A phenylalanine sits on a helix of the target, an AsnC family transcriptional regulator from the Terrabacteria group, at a site where helical side chains lie beside the edge of a β-sheet.

The target sequence is: MITAFVMIQARRELIPETGEAIAELPGVAEVYSVTGEWDLIALLRLTDFEQLDDVVTMGLRKMPGVERTQTFLAFRAYPKKLLEQGFGLGSEAIE

The starting design, a 63-residue minibinder, is: SLRTFEIIVIVPPGEENKKLREEVLREAEEAKKKGYKVSVYIDEDGNLVVYITLEDDDDDEDS

The predicted pose of the binder on its target:
């Protein structure tokens, strides 16, 4: 599994439509409107580098509102260590 | 106007990253064949740094 973050600069009048369209692309998990220099940030969960190219350079390129993108590939995650606060009946419910 | 689509990959040194480095270098070569602008180098910390850029030139005849 490959995780990537796409920073998107979009035409102002098209930001909502562009965000919604990006969210429908295969491999896109979430899309956010953000403050600052970028307009949208998309979280991608991909199976391989070919899918990354398909989304970023071919998929986003089809969006007329997208003016500029910059994609960062994540190679390591640091998840919060959660206490085992899951459902205590999980073992019982399985069987 | 010119639209840019850039992919930035930074892979740290180490054996756990060796397969990822090899795959990234292969994808960089594939991107060059597709006509993308590709920059590949090793930085001072030993990281593999790859930039893959597609520039898409819009014909702005009536903007």
């Amino acid at each position: 599994m490959i995780t990537a973050f796409v920073m998107i600069q979009a035409r102002r009048e098209l930001i909502p439509e562009t965000g919604e369209a990006i969210a429908e692309l295969p491999g896109v998990a979430e899309v956010y409107s953000v403050t600052g220099e970028w307009d949208l940030i998309a979280l991608l969960r991909l199976t391989d580098f070919e899918q990354l190219d398909d989304v970023v350079t071919m998929g986003l390129r089809k969006m007329p509102g997208v003016e500029r993108t910059q994609t960062f590939l994540a190679f390591r995650a640091y998840p919060k260590k959660l206490l085992e606060q899951g459902f205590g009946l999980g073992s019982e419910a399985i069987e | 106007s010119l639209r840019t689509f850039e992919i930035i990959v930074i892979v740290p040194p180490g054996e756990e990253n060796k397969k990822l480095r090899e795959e990234v270098l292969r994808e960089a070569e594939e991107a060059k064949k597709k006509g993308y602008k590709v920059s590949v180098y090793i930085d001072e910390d030993g990281n593999l740094v790859v930039y893959i850029t597609l520039e898409d030139d819009d014909d702005d005849e009536d903007s």

Every structure and outcome here is computed, so each verdict rests on a modelled interface and not on an experiment. Each trial makes one change to the incumbent, the best design so far, and only an improvement is carried forward.

Would you expect E27F, in the binder's first helix, to loosen its hold on the target? No, the predicted hold is about the same, and the starting design remains the incumbent. The glutamate rests against target F49, while the phenylalanine also reaches target L52 and D53. Touching more of the target does not by itself make a better design.

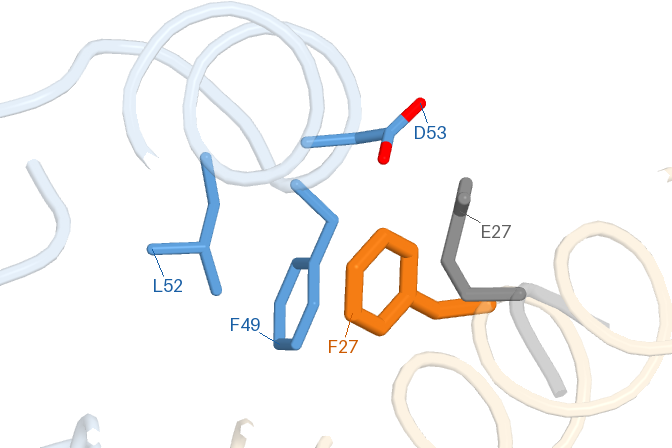
E27F is shown beside target F49, L52 and D53, with the old side chain gray, the new one orange and the target's residues blue. Only one of the repeated predictions is pictured each time, with dashes for its possible hydrogen bonds; some don't hold up in repeat predictions, and the text doesn't count them.

Is F5T, in the binder's first strand, predicted to improve on the incumbent? No, it is a large step backward. The phenylalanine nestles among target L60, R61, V66 and T69, where helix meets sheet. With threonine, the binder cannot be placed reliably, probably because a small polar side chain leaves this largely hydrophobic space unfilled.

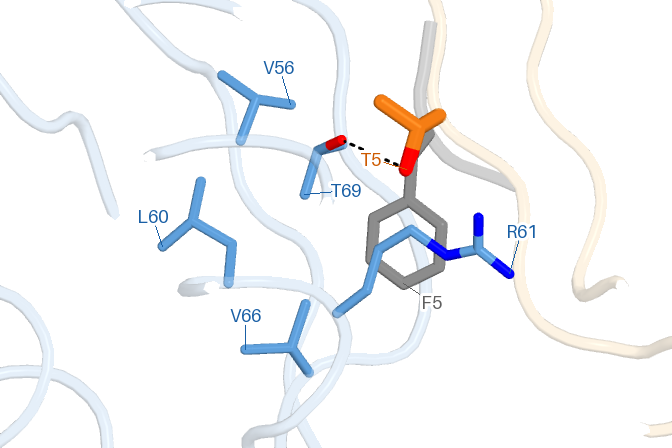
F5T is shown with target V56, L60, R61, V66 and T69.

Does D56K, in the binder's third strand, impair binding? Yes, predicted binding is impaired. The aspartate lies against target R61 and forms a salt bridge with it, whereas the lysine variant has no dependable bound arrangement. Reversing the charge plausibly turns attraction to the arginine into repulsion.

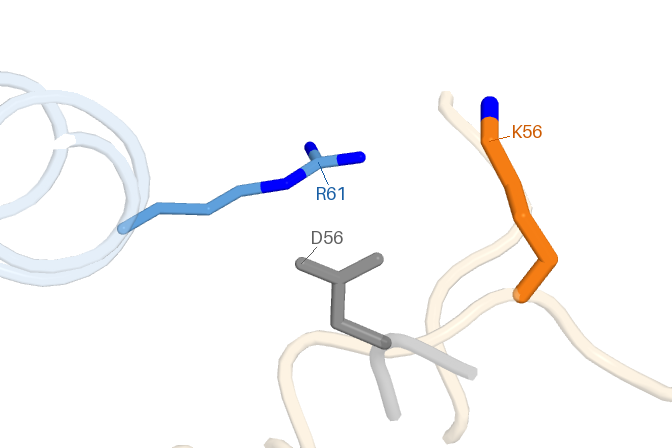
D56K is shown near target R61, with the variant laid onto the earlier design's pose.

Is it true that E23M, in the binder's first helix, would leave binding unaffected? Yes, predicted binding is essentially unaffected, and the change is not kept. The glutamate touches target F49, but the methionine makes no lasting contact with the target, suggesting that this particular contact contributes little.

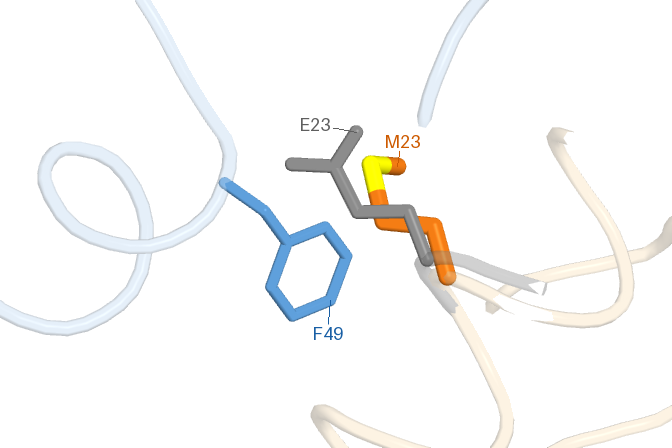
E23M is shown with target F49.

Would you expect L54P, in the binder's third strand, to loosen its hold? Yes, the predicted hold loosens greatly. The leucine leans on target R61, and the proline variant yields no trustworthy complex. Proline lacks a backbone NH and restricts the chain's shape, so it may distort the strand as well as remove the contact.

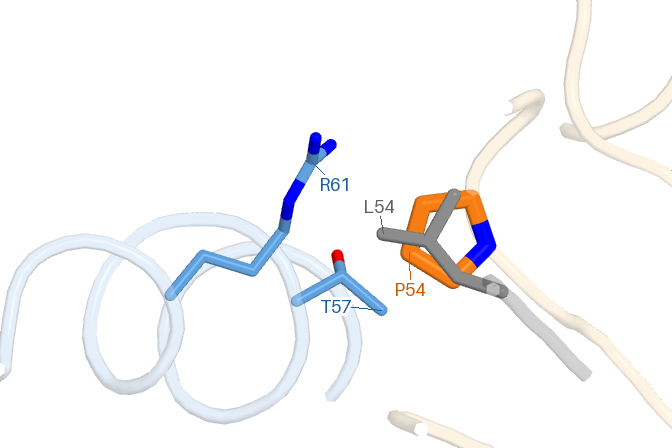
L54P is shown with target T57 and R61.

Is R3V, in the binder's first strand, predicted to be an improvement? No, it falls far behind. The arginine hydrogen-bonds to the backbone of target R61, M63 and V66 and lies along target E67. Valine's short side chain cannot donate hydrogen bonds to those carbonyls, which likely explains why the variant finds no convincing position on the target.

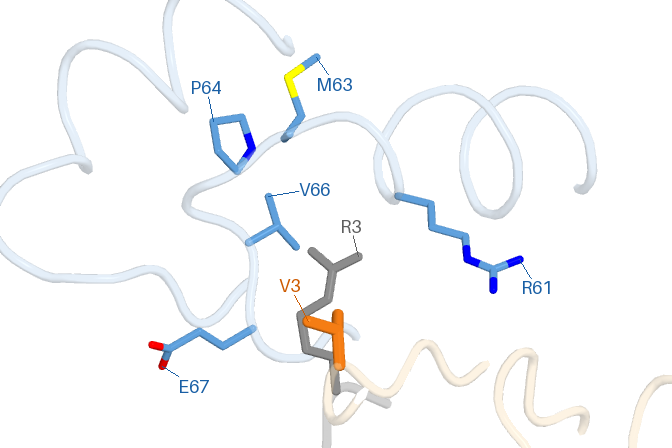
R3V is shown with target R61, M63, P64, V66 and E67.

Does A31M, in the binder's first helix, impair binding? No, it improves predicted binding, and this variant becomes the incumbent. The alanine has no consistent target contact, while methionine reaches target F49 and D53. Its long, flexible side chain seems to bridge the gap between the helices. Elsewhere, binder F5 trades target V66 for V56, binder I7 loses target V56, and binder Y36 loses its hydrogen bond to target T57.

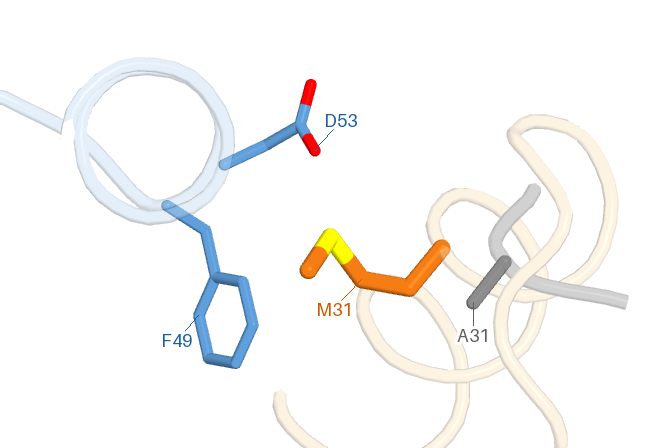
A31M is shown with target F49 and D53.

Is it true that K34H, further along that helix, would leave binding unaffected? No, predicted binding drops. The lysine lies against target D53 and forms a salt bridge with it, but histidine only grazes that residue. Being shorter and mostly uncharged, histidine is probably a poorer partner for the carboxylate.

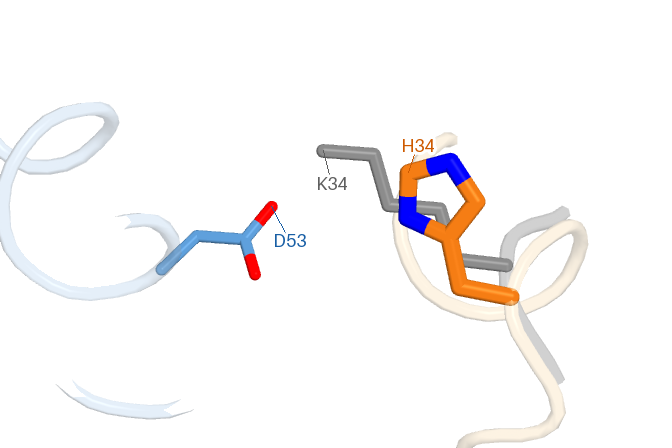
K34H is shown near target D53, with the old binder laid onto the new pose.

Would you expect I7L, in the binder's first strand, to loosen its hold? Yes, the modelled hold is far looser. Both side chains touch target L52, and leucine adds target T71. Other contacts come and go, with binder F5, I52 and D56 losing their packing against target V56, F49 and R61, respectively. The β-branched isoleucine may suit the strand better, though the contacts do not readily explain so large a loss.

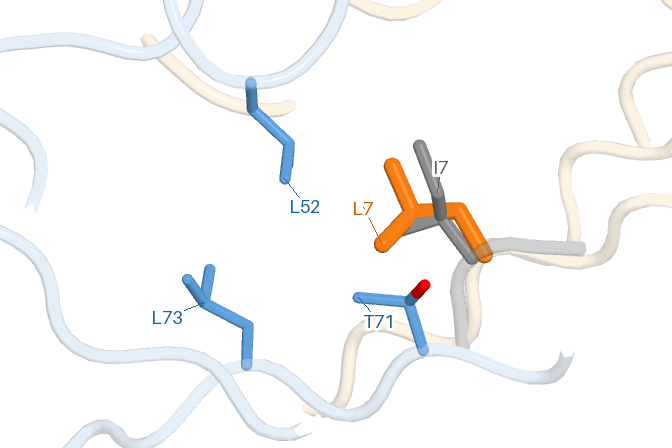
I7L is shown with target L52, T71 and L73.

Is V11L, also in the first strand, predicted to improve on the incumbent? Yes, and it is carried forward with A31M. The valine makes no regular contact with the target, whereas leucine meets the ring of target F75, in a loop. The extra hydrophobic reach plausibly secures this end of the strand. Binder I7 also gains target F49 and T71, and binder V9 gains target F49.

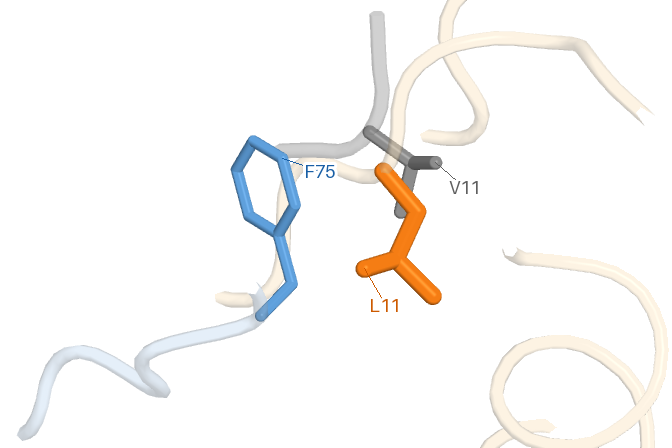
V11L is shown with target F75.

Does the binder change D56W impair binding? Yes, computed binding suffers. Tryptophan still rests against target R61 but cannot form the aspartate's salt bridge. Taken with D56K, this suggests that the position needs negative charge more than contact alone.

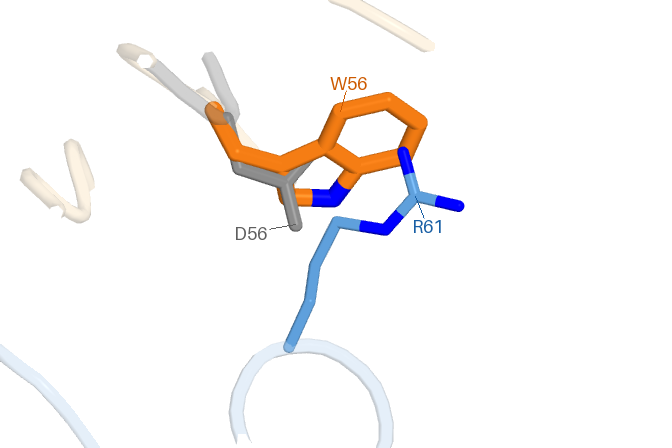
D56W is shown with target R61.

Is it true that M31N, in the binder's first helix, would leave binding unaffected? No, binding is predicted to drop. In this incumbent the methionine lies against target D53, and asparagine hydrogen-bonds to it instead. Among several other shifts, binder K34 loses its salt bridge to that same aspartate, so the new polar contact may displace a more valuable one.

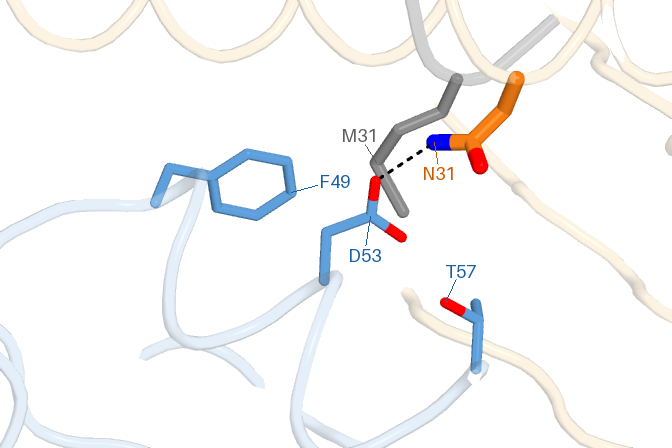
M31N is shown with target F49, D53 and T57.

Would you expect V9A, in the binder's first strand, to loosen its hold? No, the predicted hold tightens, and V9A joins A31M and V11L in the incumbent. Valine touches target F49 and L73, and alanine keeps only L73, but neighbouring binder I8 gains a backbone hydrogen bond with target L73. The smaller side chain may let the two strands draw closer and extend their pairing.

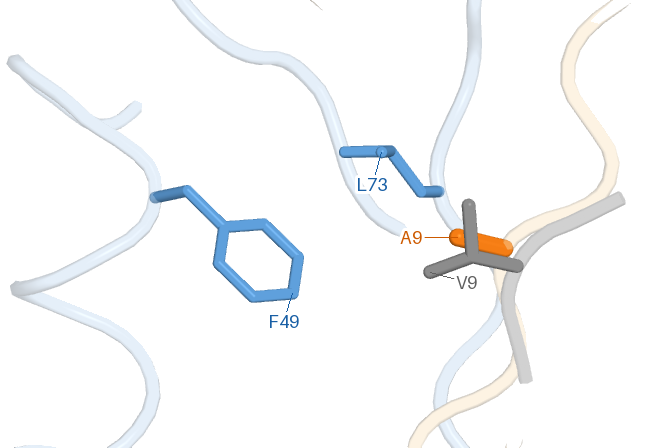
V9A is shown with target F49 and L73.

Is Y36W, in a binder loop, predicted to be an improvement? No, it is a step backward. The tyrosine touches target D53 and hydrogen-bonds to it, while tryptophan sits against target V56 instead. Losing the hydroxyl's bond apparently outweighs the gains, which include a backbone hydrogen bond between binder T4 and target E67.

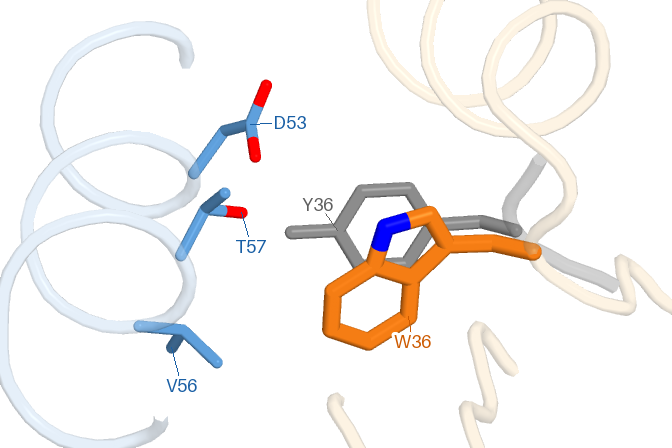
Y36W is shown with target D53, V56 and T57.

Does E27F impair binding when made in the present incumbent? Yes, predicted binding is impaired, although the same change is neutral in the starting design. The glutamate now touches target F49 and E50, despite sharing the latter's charge. Phenylalanine again meets target F49, L52 and D53, but binder I7 loses target F49 and binder L20 loses target L73. The ring may disturb packing that has developed with the retained changes.

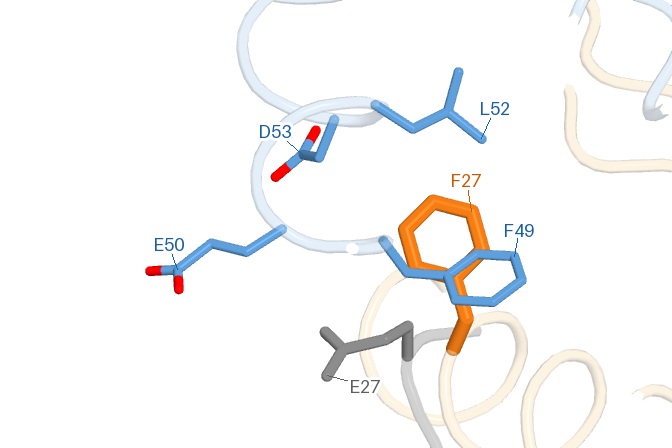
E27F is shown with target F49, E50, L52 and D53.

Is it true that L54F, in the binder's third strand, would leave binding unaffected? No, predicted binding drops sharply. Here the leucine only brushes target V56, T57 and R61. Phenylalanine presses against target R61, and binder Y36 gains a hydrogen bond to target T57. These contacts do not explain the loss, though the ring may be too bulky for the space.

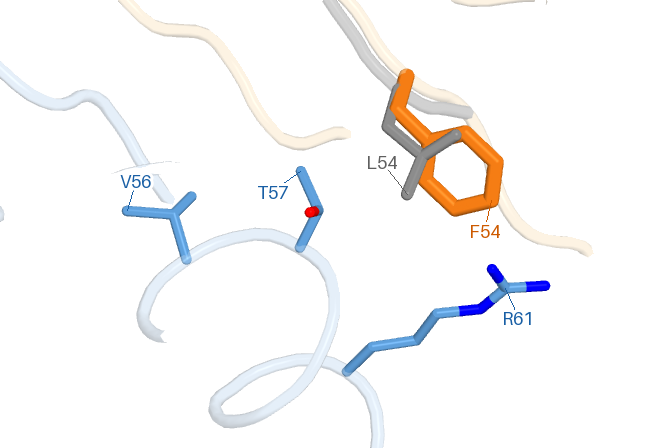
L54F is shown with target V56, T57 and R61.

The best design overall carries V9A, V11L and A31M. It is predicted to bind far better than the start, and its interface is modelled with confidence.

Its sequence is: SLRTFEIIAILPPGEENKKLREEVLREAEEMKKKGYKVSVYIDEDGNLVVYITLEDDDDDEDS

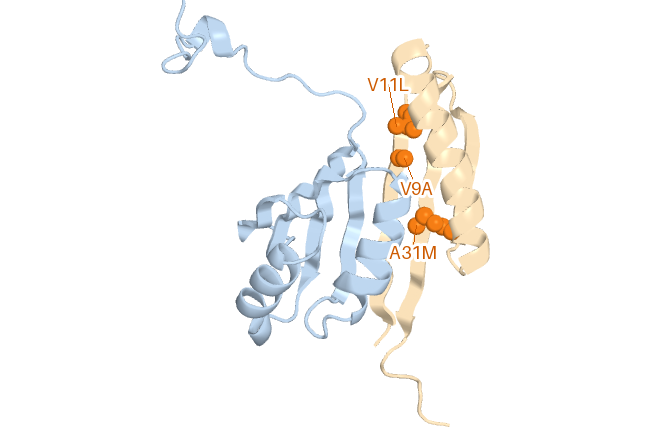
The whole final complex is shown with the target pale blue, the binder pale orange and the side chains that differ from the start as orange spheres.

The predictions favor a binder whose first strand pairs, backbone to backbone, with target T69, T71 and L73. Along that binder strand, they favor arginine at position 3 to bond with the target's backbone, phenylalanine at 5 to fill the space by target V56 and L60, and isoleucine at 7 against target F49 and L52. A small alanine suits binder position 9, while 11 benefits from leucine's reach toward target F75.

Around target D53, the preferred binder residues are methionine at 31 for packing, lysine at 34 for a salt bridge and tyrosine at 36 for a hydrogen bond. Near target R61, they are a negatively charged aspartate at 56 and a moderately sized leucine at 54.

The predictions weigh most heavily against the binder changes R3V, F5T, I7L, L54P and L54F, and they also disfavor giving up the salt bridge to either target D53 or R61. The hydrophobic replacements tried at binder positions 23 and 27 bring no gain. Added bulk is favored where a short side chain falls shy of the target, provided the strand pairing and charged contacts survive.